Interviewer: The target is a YlxR family protein from Spiroplasma, possibly just one domain of it, with this sequence: MKNYKKIPMRKCVVSHEILPKKELIRIIKNKDGKIFVDHSNKANGKGAYIQPKIALVNEAKKTKALEKALQTKISDEIYQAIISEIENYWD

The starting design is an 88-residue minibinder: GEEEEREKRLNEAYERLLYRVFDIVASPNYKGDQKDEIFDLFDKIVVYGEGSKEDVKELFEMVKEDVKDQKKALKELDSIIKEWEALQ

The predicted pose of the binder on its target:
């Protein structure tokens, strides 16, 4: 059995590591089908989580990890928004 | 005291069972549509300690519905539920 801390945890769609939710970037597909980076972690919809590392975002783009997780196409603008989030708020 | 220690060990057993449920939902092979709702309910129960017995039953039912077509996951969940009931 893994020894999780008692904090909200989610899985990174690329590394498959279970990490604190607050250490992950959430990408959401809302009810209307809109895709965006959810800074609040509270937007309603289906979420996918990724570690804030440029190399993993590039890997997600190559493997279509977010597309598979959200069952939708993910535009280049979304991938650029994730990278921008990392550069502005995480690095 | 002795009663306090026994209660702590029981709560730890409950937590271990609930983290086994978490592992089902977190698995790469999980195909259910309710993953975010299940994690939110899990957080309420385990992380915030705000869950009721009804919330635990709901957690089991949500996961069971999500994995009803995944034989291995369903078998593991049924084992967890049986162990949970034995601790009651």
């Amino acid at each position: 059995m893994k020894n999780y801390k008692k904090i909200p945890m989610r899985k990174c769609v690329v590394s498959h590591e279970i990490l604190p939710k607050k250490e992950l970037i959430r990408i959401i597909k809302n009810k209307d089908g809109k895709i965006f980076v959810d800074h609040s972690n509270k937007a309603n919809g289906k979420g996918a989580y990724i570690q804030p590392k440029i190399a993993l975002v590039n890997e997600a783009k190559k493997t279509k990890a977010l597309e598979k997780a959200l069952q939708t196409k993910i535009s280049d603008e979304i991938y650029q928004a994730i990278i921008s989030e990392i550069e502005n708020y995480w690095d | 005291g002795e009663e306090e220690e026994r209660e702590k060990r029981l709560n730890e057993a409950y937590e271990r069972l609930l983290y086994r449920v978490f592992d089902i939902v977190a698995s790469p092979n999980y195909k259910g549509d309710q993953k975010d709702e299940i994690f939110d309910l899990f957080d309420k129960i385990v992380v915030y300690g705000e869950g009721s017995k009804e919330d635990v039953k709901e957690l089991f039912e949500m996961v069971k519905e999500d994995v009803k077509d995944q034989k291995k996951a369903l078998k593991e969940l049924d084992s967890i539920i049986k162990e949970w009931e034995a601790l009651q």

How does it sit?

Designer: All the structures and binding effects here come from computer prediction, not laboratory measurement. On the binder's first helix, Glu15 forms a salt bridge with target Lys6, Tyr19 rests on target Tyr4, and Phe22 lies against target Tyr4, Met9 and Ile18. A loop carrying Asp33 pairs with target Lys46. On the second helix, Phe39, Asp40 and Asp43 gather around target Arg10, while Asp36 pairs with target Arg26. Each trial mutates the best binder so far, the reference, and is compared with it.

Interviewer: Do Glu15 to Gln and Asp36 to Ser bring about stronger binding than the starting design's?

Designer: No, predicted binding weakens sharply. Each mutation removes a negative charge that paired with the target, at Lys6 and Arg26 respectively. That may be the cost, but the variant has no reliable pose to inspect.

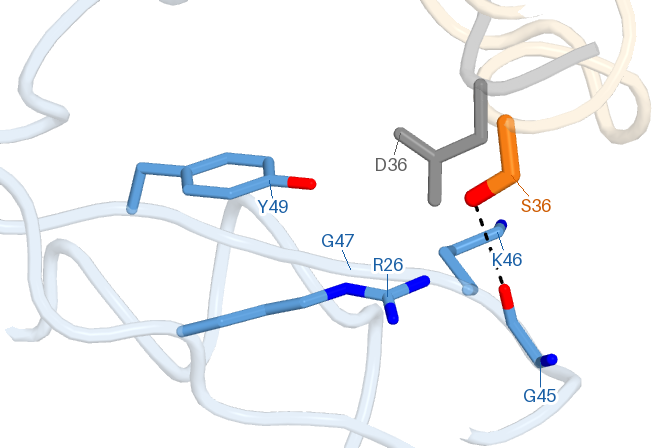
Binder Asp36 to Ser near target Arg26, Gly47 and Tyr49, with the old side chain gray, the new one orange and target residues blue. These views use one predicted model apiece and draw its polar contacts as dashes; the description keeps to bonds found in a majority of the models.

Interviewer: Do Ser27 to Asp and Gly32 to Glu improve binding, or are they a liability?

Designer: They greatly improve predicted binding, and this becomes the reference. Direct contacts don't explain it: loop position 27 only grazes target Lys11 before and after, and 32 makes no lasting contact. Nearby, binder Lys31 and Gln34 gain hydrogen bonds to Lys11 as Ala26 loses one. Perhaps the loop settles differently, or extra negative charge suits this basic target.

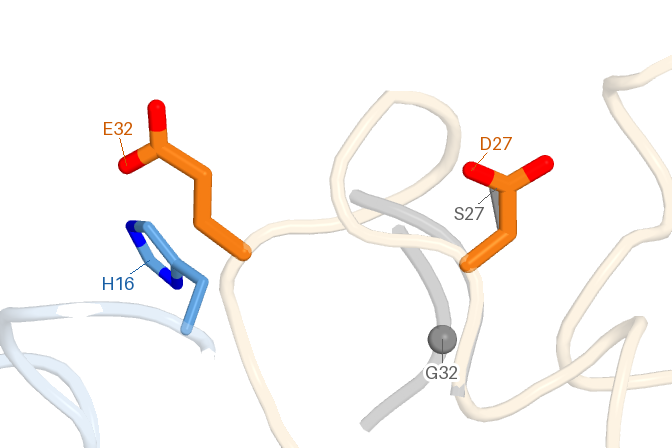
Binder Ser27 to Asp and Gly32 to Glu with target His16, the old binder laid onto the new pose.

Interviewer: What's the binding outcome of Glu15 to Leu with Gln34 to Met?

Designer: A predicted reduction. Leucine gives up the salt bridge to target Lys6. Methionine still touches target Lys11, but loses glutamine's hydrogen bond to that backbone and its packing on target Arg10. Either loss could matter.

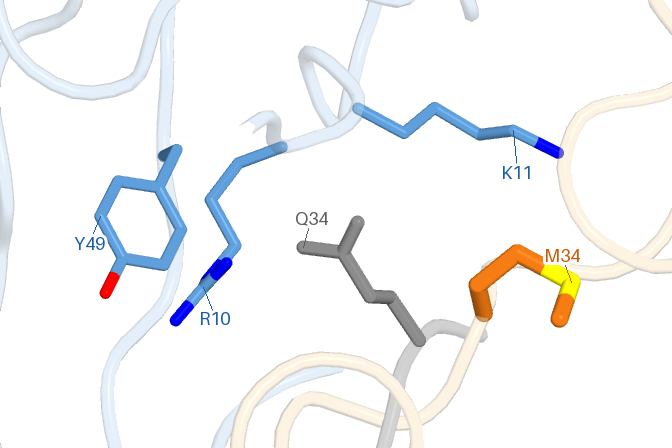
Binder Gln34 to Met beside target Arg10, Lys11 and Tyr49.

Interviewer: Do Asp36 to Tyr and Val46 to Thr give stronger binding than the reference?

Designer: No, modelled binding is far weaker, with no dependable placement. In the reference, Asp36 pairs with target Arg10 and Arg26 and hydrogen-bonds to target Tyr49, whereas Val46 only brushes target Lys6. I suspect the bulky, neutral ring at 36 more, though the mutations aren't separated.

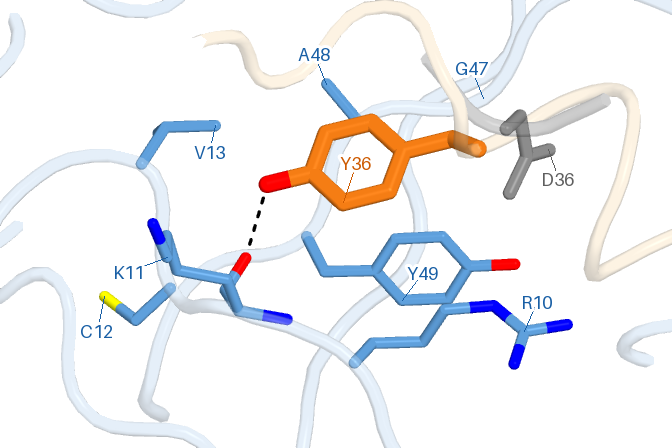
Binder Asp36 to Tyr among target Arg10, Gly47 and Tyr49.

Interviewer: Are Glu32 to Val and Phe39 to Val an improvement or a liability?

Designer: A serious liability, by prediction, and the pose becomes uncertain. Glu32 had no stable contact, but Phe39 lay against target Arg10. A flat ring can cover an arginine side chain, which short, branched valine probably does poorly.

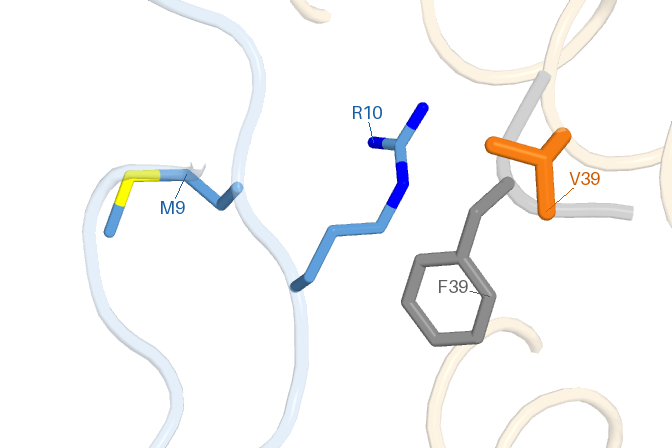
Binder Phe39 to Val next to target Met9 and Arg10.

Interviewer: What comes of Gln34 to Asn with Lys35 to Glu?

Designer: A predicted improvement, so both mutations join the reference. Asn34 lets go of target Arg10 and Lys11, but at the start of the second helix, Glu35 packs against Lys11 and forms a salt bridge, where Lys35 had no steady partner. Binder Val25 and Asp27 also gain backbone hydrogen bonds to Lys11, while Lys31 loses its own. The charge reversal plausibly helps this rearranged grip.

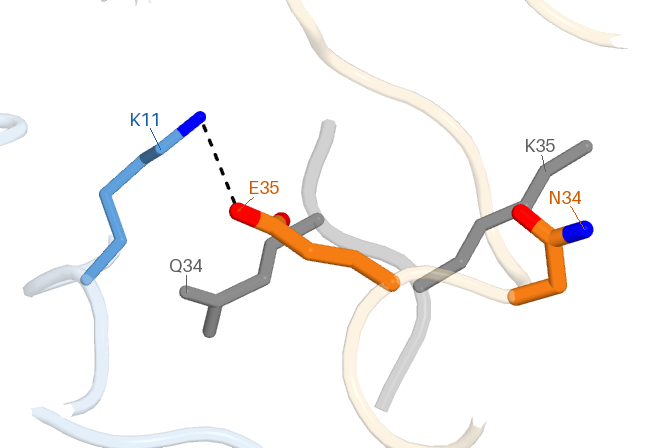
Binder Gln34 to Asn and Lys35 to Glu at target Lys11, the old binder laid onto the new pose.

Interviewer: Do Phe22 to Leu and Asp33 to Trp strengthen binding?

Designer: No, computed binding weakens. Leu22 keeps target Tyr4 but loses target Met9 and Ile18, which binder Phe39 picks up. Trp33 retains the backbone hydrogen bond to target Lys46 and trades a hydrogen bond with target Gln71 for packing. The smaller side chain at 22 may fill its hydrophobic patch less well.

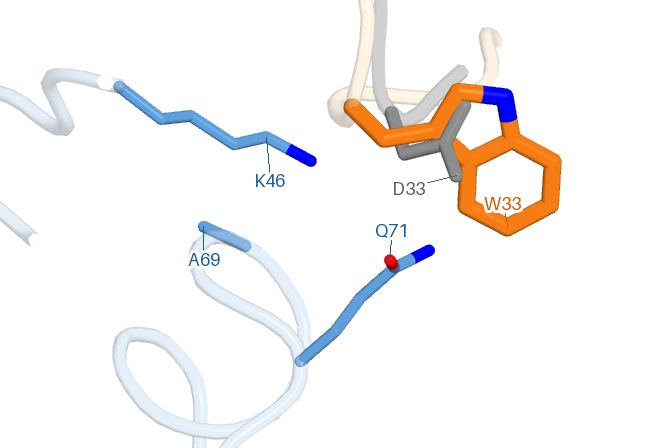
Binder Asp33 to Trp near target Lys46, Ala69 and Gln71.

Interviewer: Do Glu15 to His and Phe39 to His help or hurt?

Designer: They are predicted to hurt badly. His15 loses the salt bridge and hardly reaches target Lys6. His39 still lies on target Arg10, so simply touching it with a smaller, more polar ring may not suffice. Binder Val25 and Asp27 also lose their hydrogen bonds to target Lys11, although Asn34 gains one.

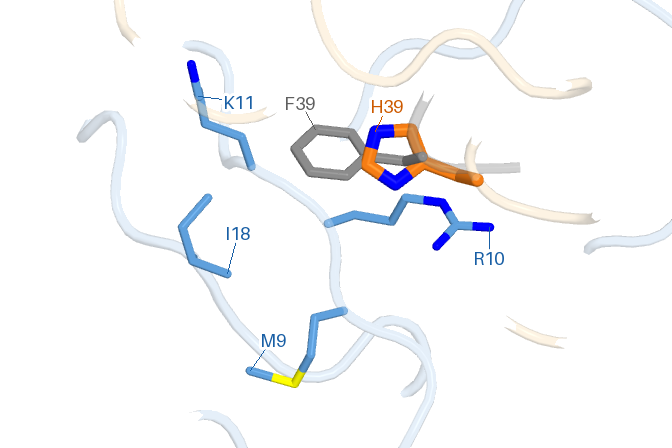
Binder Phe39 to His with target Met9, Arg10, Lys11 and Ile18.

Interviewer: What's the outcome of Tyr30 to Leu with Phe39 to Arg?

Designer: A large predicted reduction, without a trustworthy pose. Tyr30 bonded to target Lys11 through its backbone, which leucine could do in principle. Arginine at 39 would put positive charge beside target Arg10, so repulsion is a reasonable guess.

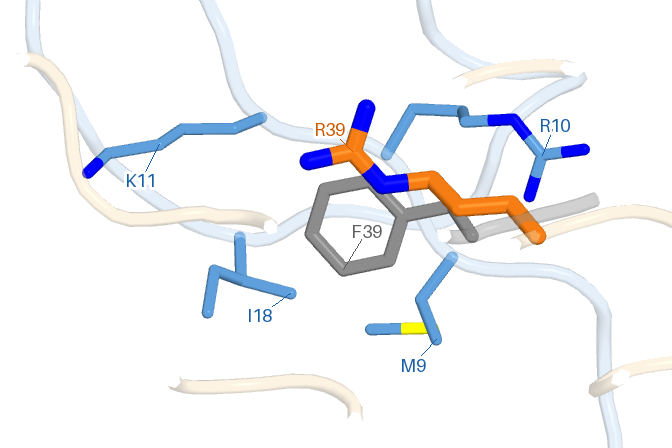
Binder Phe39 to Arg with target Met9, Arg10, Lys11 and Ile18.

Interviewer: Do Ala26 to Asp and Phe39 to Leu beat the reference?

Designer: No, binding is expected to weaken. Asp26 keeps alanine's contact with target Ile18 and adds a salt bridge and backbone hydrogen bond to target Lys11. But binder Val25, Asp27 and Glu35 lose their bonds to that lysine, so the new partner seems to displace the old ones. Leu39 still touches target Arg10, though without an aromatic face.

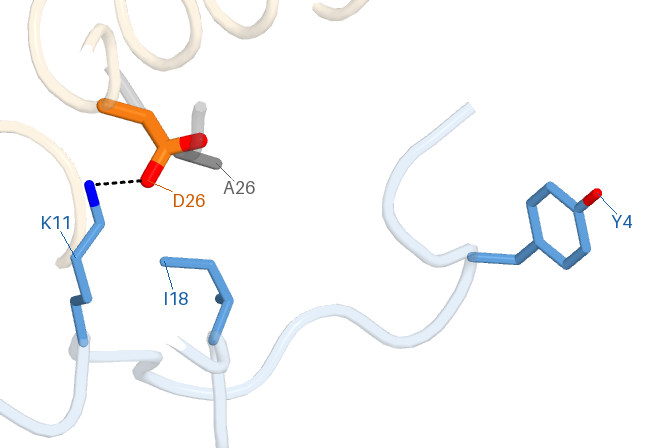
Binder Ala26 to Asp near target Tyr4, Lys11 and Ile18.

Interviewer: Is Asp33 to Glu with Phe39 to Arg a gain or a liability?

Designer: A major predicted liability, with no convincing pose. Asp33 had hydrogen bonds to target Lys46 and Gln71, and glutamate keeps its charge with a longer reach. Arg39 has now fared this way with different partners, which strengthens the suspicion of repulsion from target Arg10.

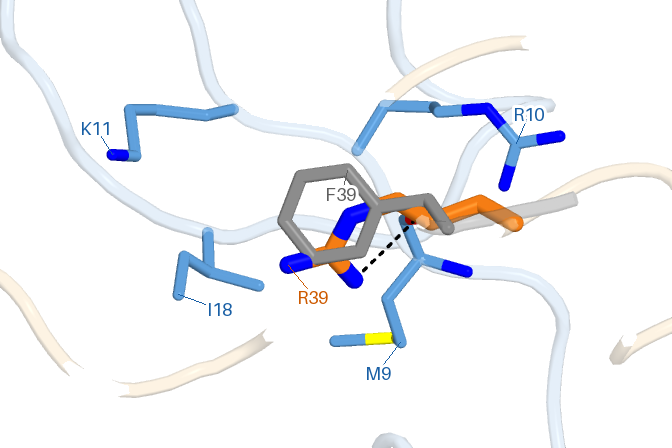
Binder Phe39 to Arg beside target Arg10, with Met9, Lys11 and Ile18 also drawn.

Interviewer: How does binding respond to Arg16 to Tyr and Asp33 to Tyr?

Designer: It improves in the model, making this the reference. Tyr16 packs against target Met1, which arginine only skimmed. Tyr33 keeps the backbone bond to target Lys46, packs against target Lys46, Leu70 and Gln71, and hydrogen-bonds to target Lys29 instead of Gln71. Binder Glu37 also gains a salt bridge to Lys46. A ring with a polar tip seems to suit this mixed surface, though either tyrosine could account for the gain.

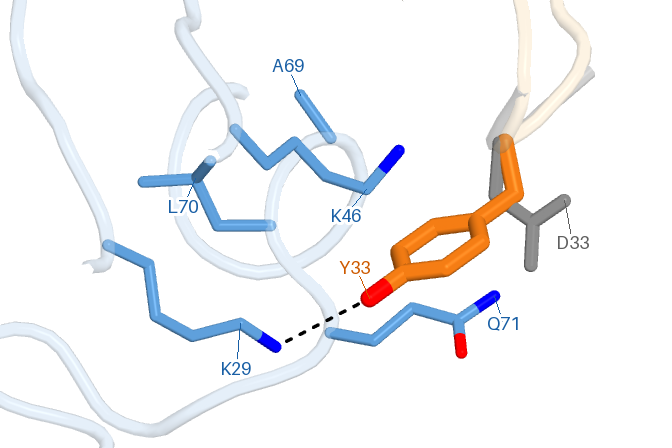
Binder Asp33 to Tyr among target Lys29, Lys46, Leu70 and Gln71.

Interviewer: Do Phe22 to Tyr and Val46 to Phe bring stronger binding?

Designer: No, predicted binding falls steeply. Tyr22 holds target Tyr4 but loses target Met9 and Ile18, perhaps because its hydroxyl suits that greasy patch poorly. Phe46 touches target Lys6 as valine did, gaining no partner for its bulk. The binder's loop also loses contacts with target Lys11, His16 and Lys29.

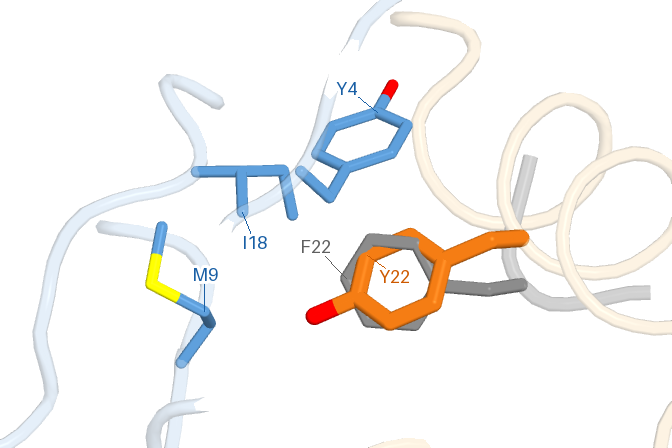
Binder Phe22 to Tyr against target Tyr4, Met9 and Ile18.

Interviewer: Do Glu15 to Asp and Asp23 to Tyr improve binding or impair it?

Designer: The prediction is that they impair it. Asp15 preserves the salt bridge to target Lys6. Tyr23 loses aspartate's faint contacts with the target's N-terminus, and binder Tyr19 comes off target Tyr4. The shorter acid or the new ring might shift the first helix.

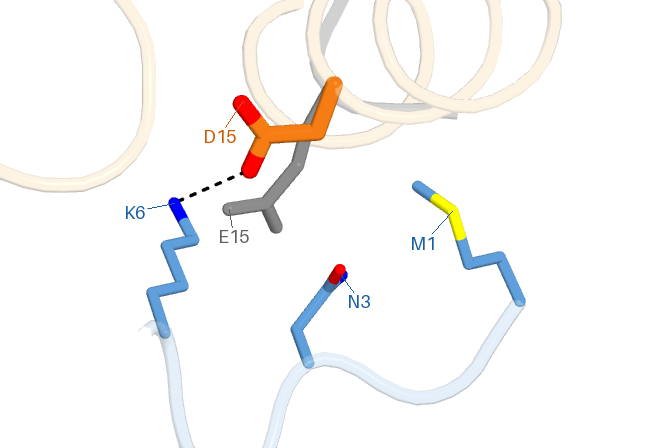
Binder Glu15 to Asp near target Met1, Asn3 and Lys6.

Interviewer: What's the binding outcome of Phe22 to Leu with Glu35 to Gly?

Designer: A computed reduction. Leu22 reaches target Tyr4 and Ile18 but again misses target Met9. Gly35 makes a backbone hydrogen bond to target Arg10 but cannot form the salt bridge to target Lys11, and binder Asp27 and Tyr30 release Lys11 too. New bonds from binder Asp23 and Tyr33 apparently don't compensate.

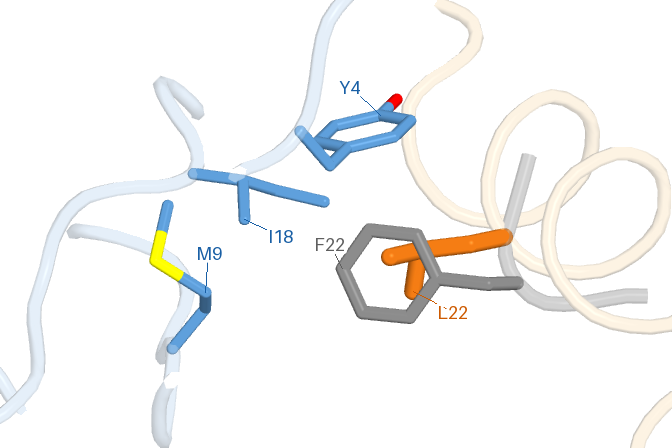
Binder Phe22 to Leu against target Tyr4, Met9 and Ile18.

Interviewer: Do Glu15 to Ser and Ala26 to Arg bind more strongly than the reference?

Designer: No, modelled binding is much weaker. Serine forfeits the salt bridge to target Lys6. Arg26 still touches target Ile18, but brings positive charge close to target Lys2, and binder Phe22 loses target Met9. Lost attraction and added repulsion may both contribute.

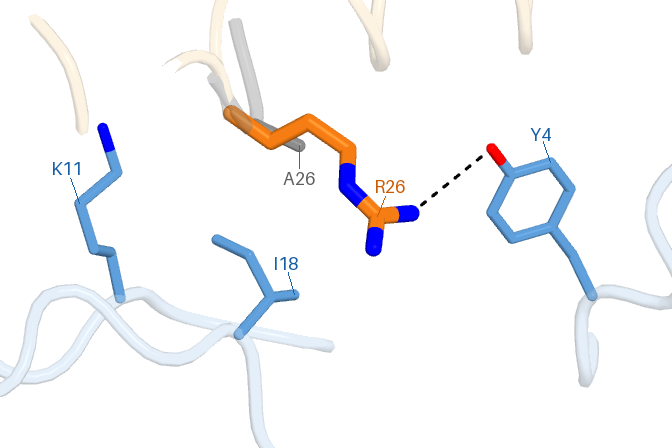
Binder Ala26 to Arg near target Tyr4, Lys11 and Ile18.

Interviewer: Are Tyr19 to Lys and Asp43 to Asn an improvement or a liability?

Designer: A severe predicted liability, leaving the pose unresolved. Tyr19 packed against target Tyr4, while Asp43 rested on target Pro8 and paired with target Arg10. Removing a ring and an acid while adding positive charge probably suits this target poorly.

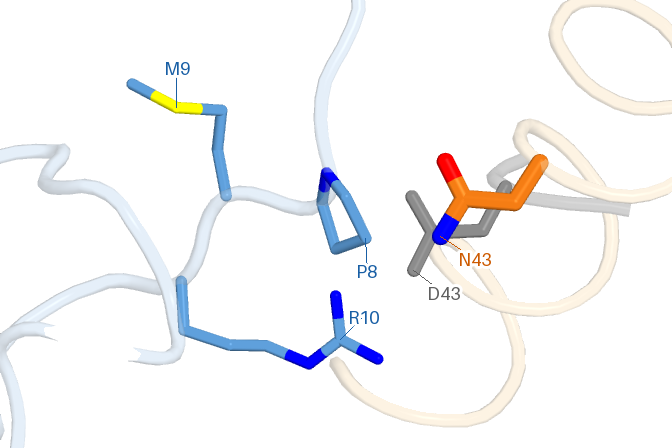
Binder Asp43 to Asn near target Pro8, Met9 and Arg10, the variant laid onto the earlier design's pose.

Interviewer: Which design is best overall?

Designer: The one carrying Arg16 to Tyr, Ser27 to Asp, Gly32 to Glu, Asp33 to Tyr, Gln34 to Asn and Lys35 to Glu. It is predicted to bind far better than the start, with a confidently modelled interface. Its sequence is: GEEEEREKRLNEAYEYLLYRVFDIVADPNYKEYNEDEIFDLFDKIVVYGEGSKEDVKELFEMVKEDVKDQKKALKELDSIIKEWEALQ

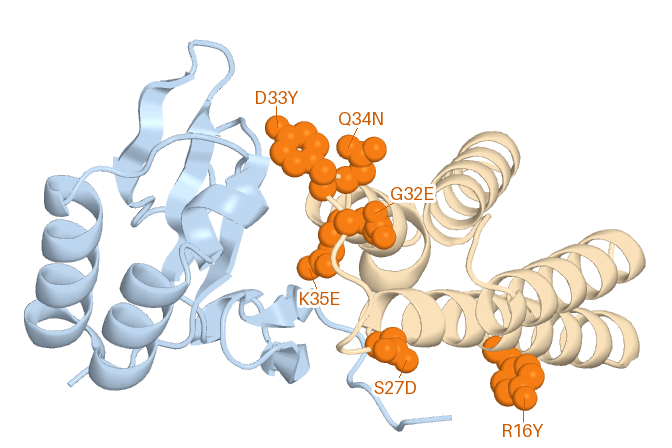
The whole final complex, target pale blue and binder pale orange, with side chains that differ from the start as orange spheres.

Interviewer: So what does this target want from a binder?

Designer: The predictions favor acids facing its basic residues: binder Glu15 at target Lys6, Glu35 at Lys11, Glu37 at Lys46, and Asp36, Asp40 and Asp43 around Arg10. They favor aromatic packing too: binder Tyr16 on target Met1, Tyr19 on Tyr4, Phe22 across Tyr4, Met9 and Ile18, Phe39 on Arg10 and Ile18, and Tyr33 reaching Lys29, Lys46, Leu70 and Gln71. Small Ala26 and Val46 suit the binder, as does a backbone that holds target Lys11 through positions 25, 27 and 30.

They disfavor new positive charge at binder positions 19, 26 or 39, losing the acids at 15, 35, 36 or 43, and replacing either interface phenylalanine, even with something similar. Since the mutations all came in pairs, each single preference remains an inference.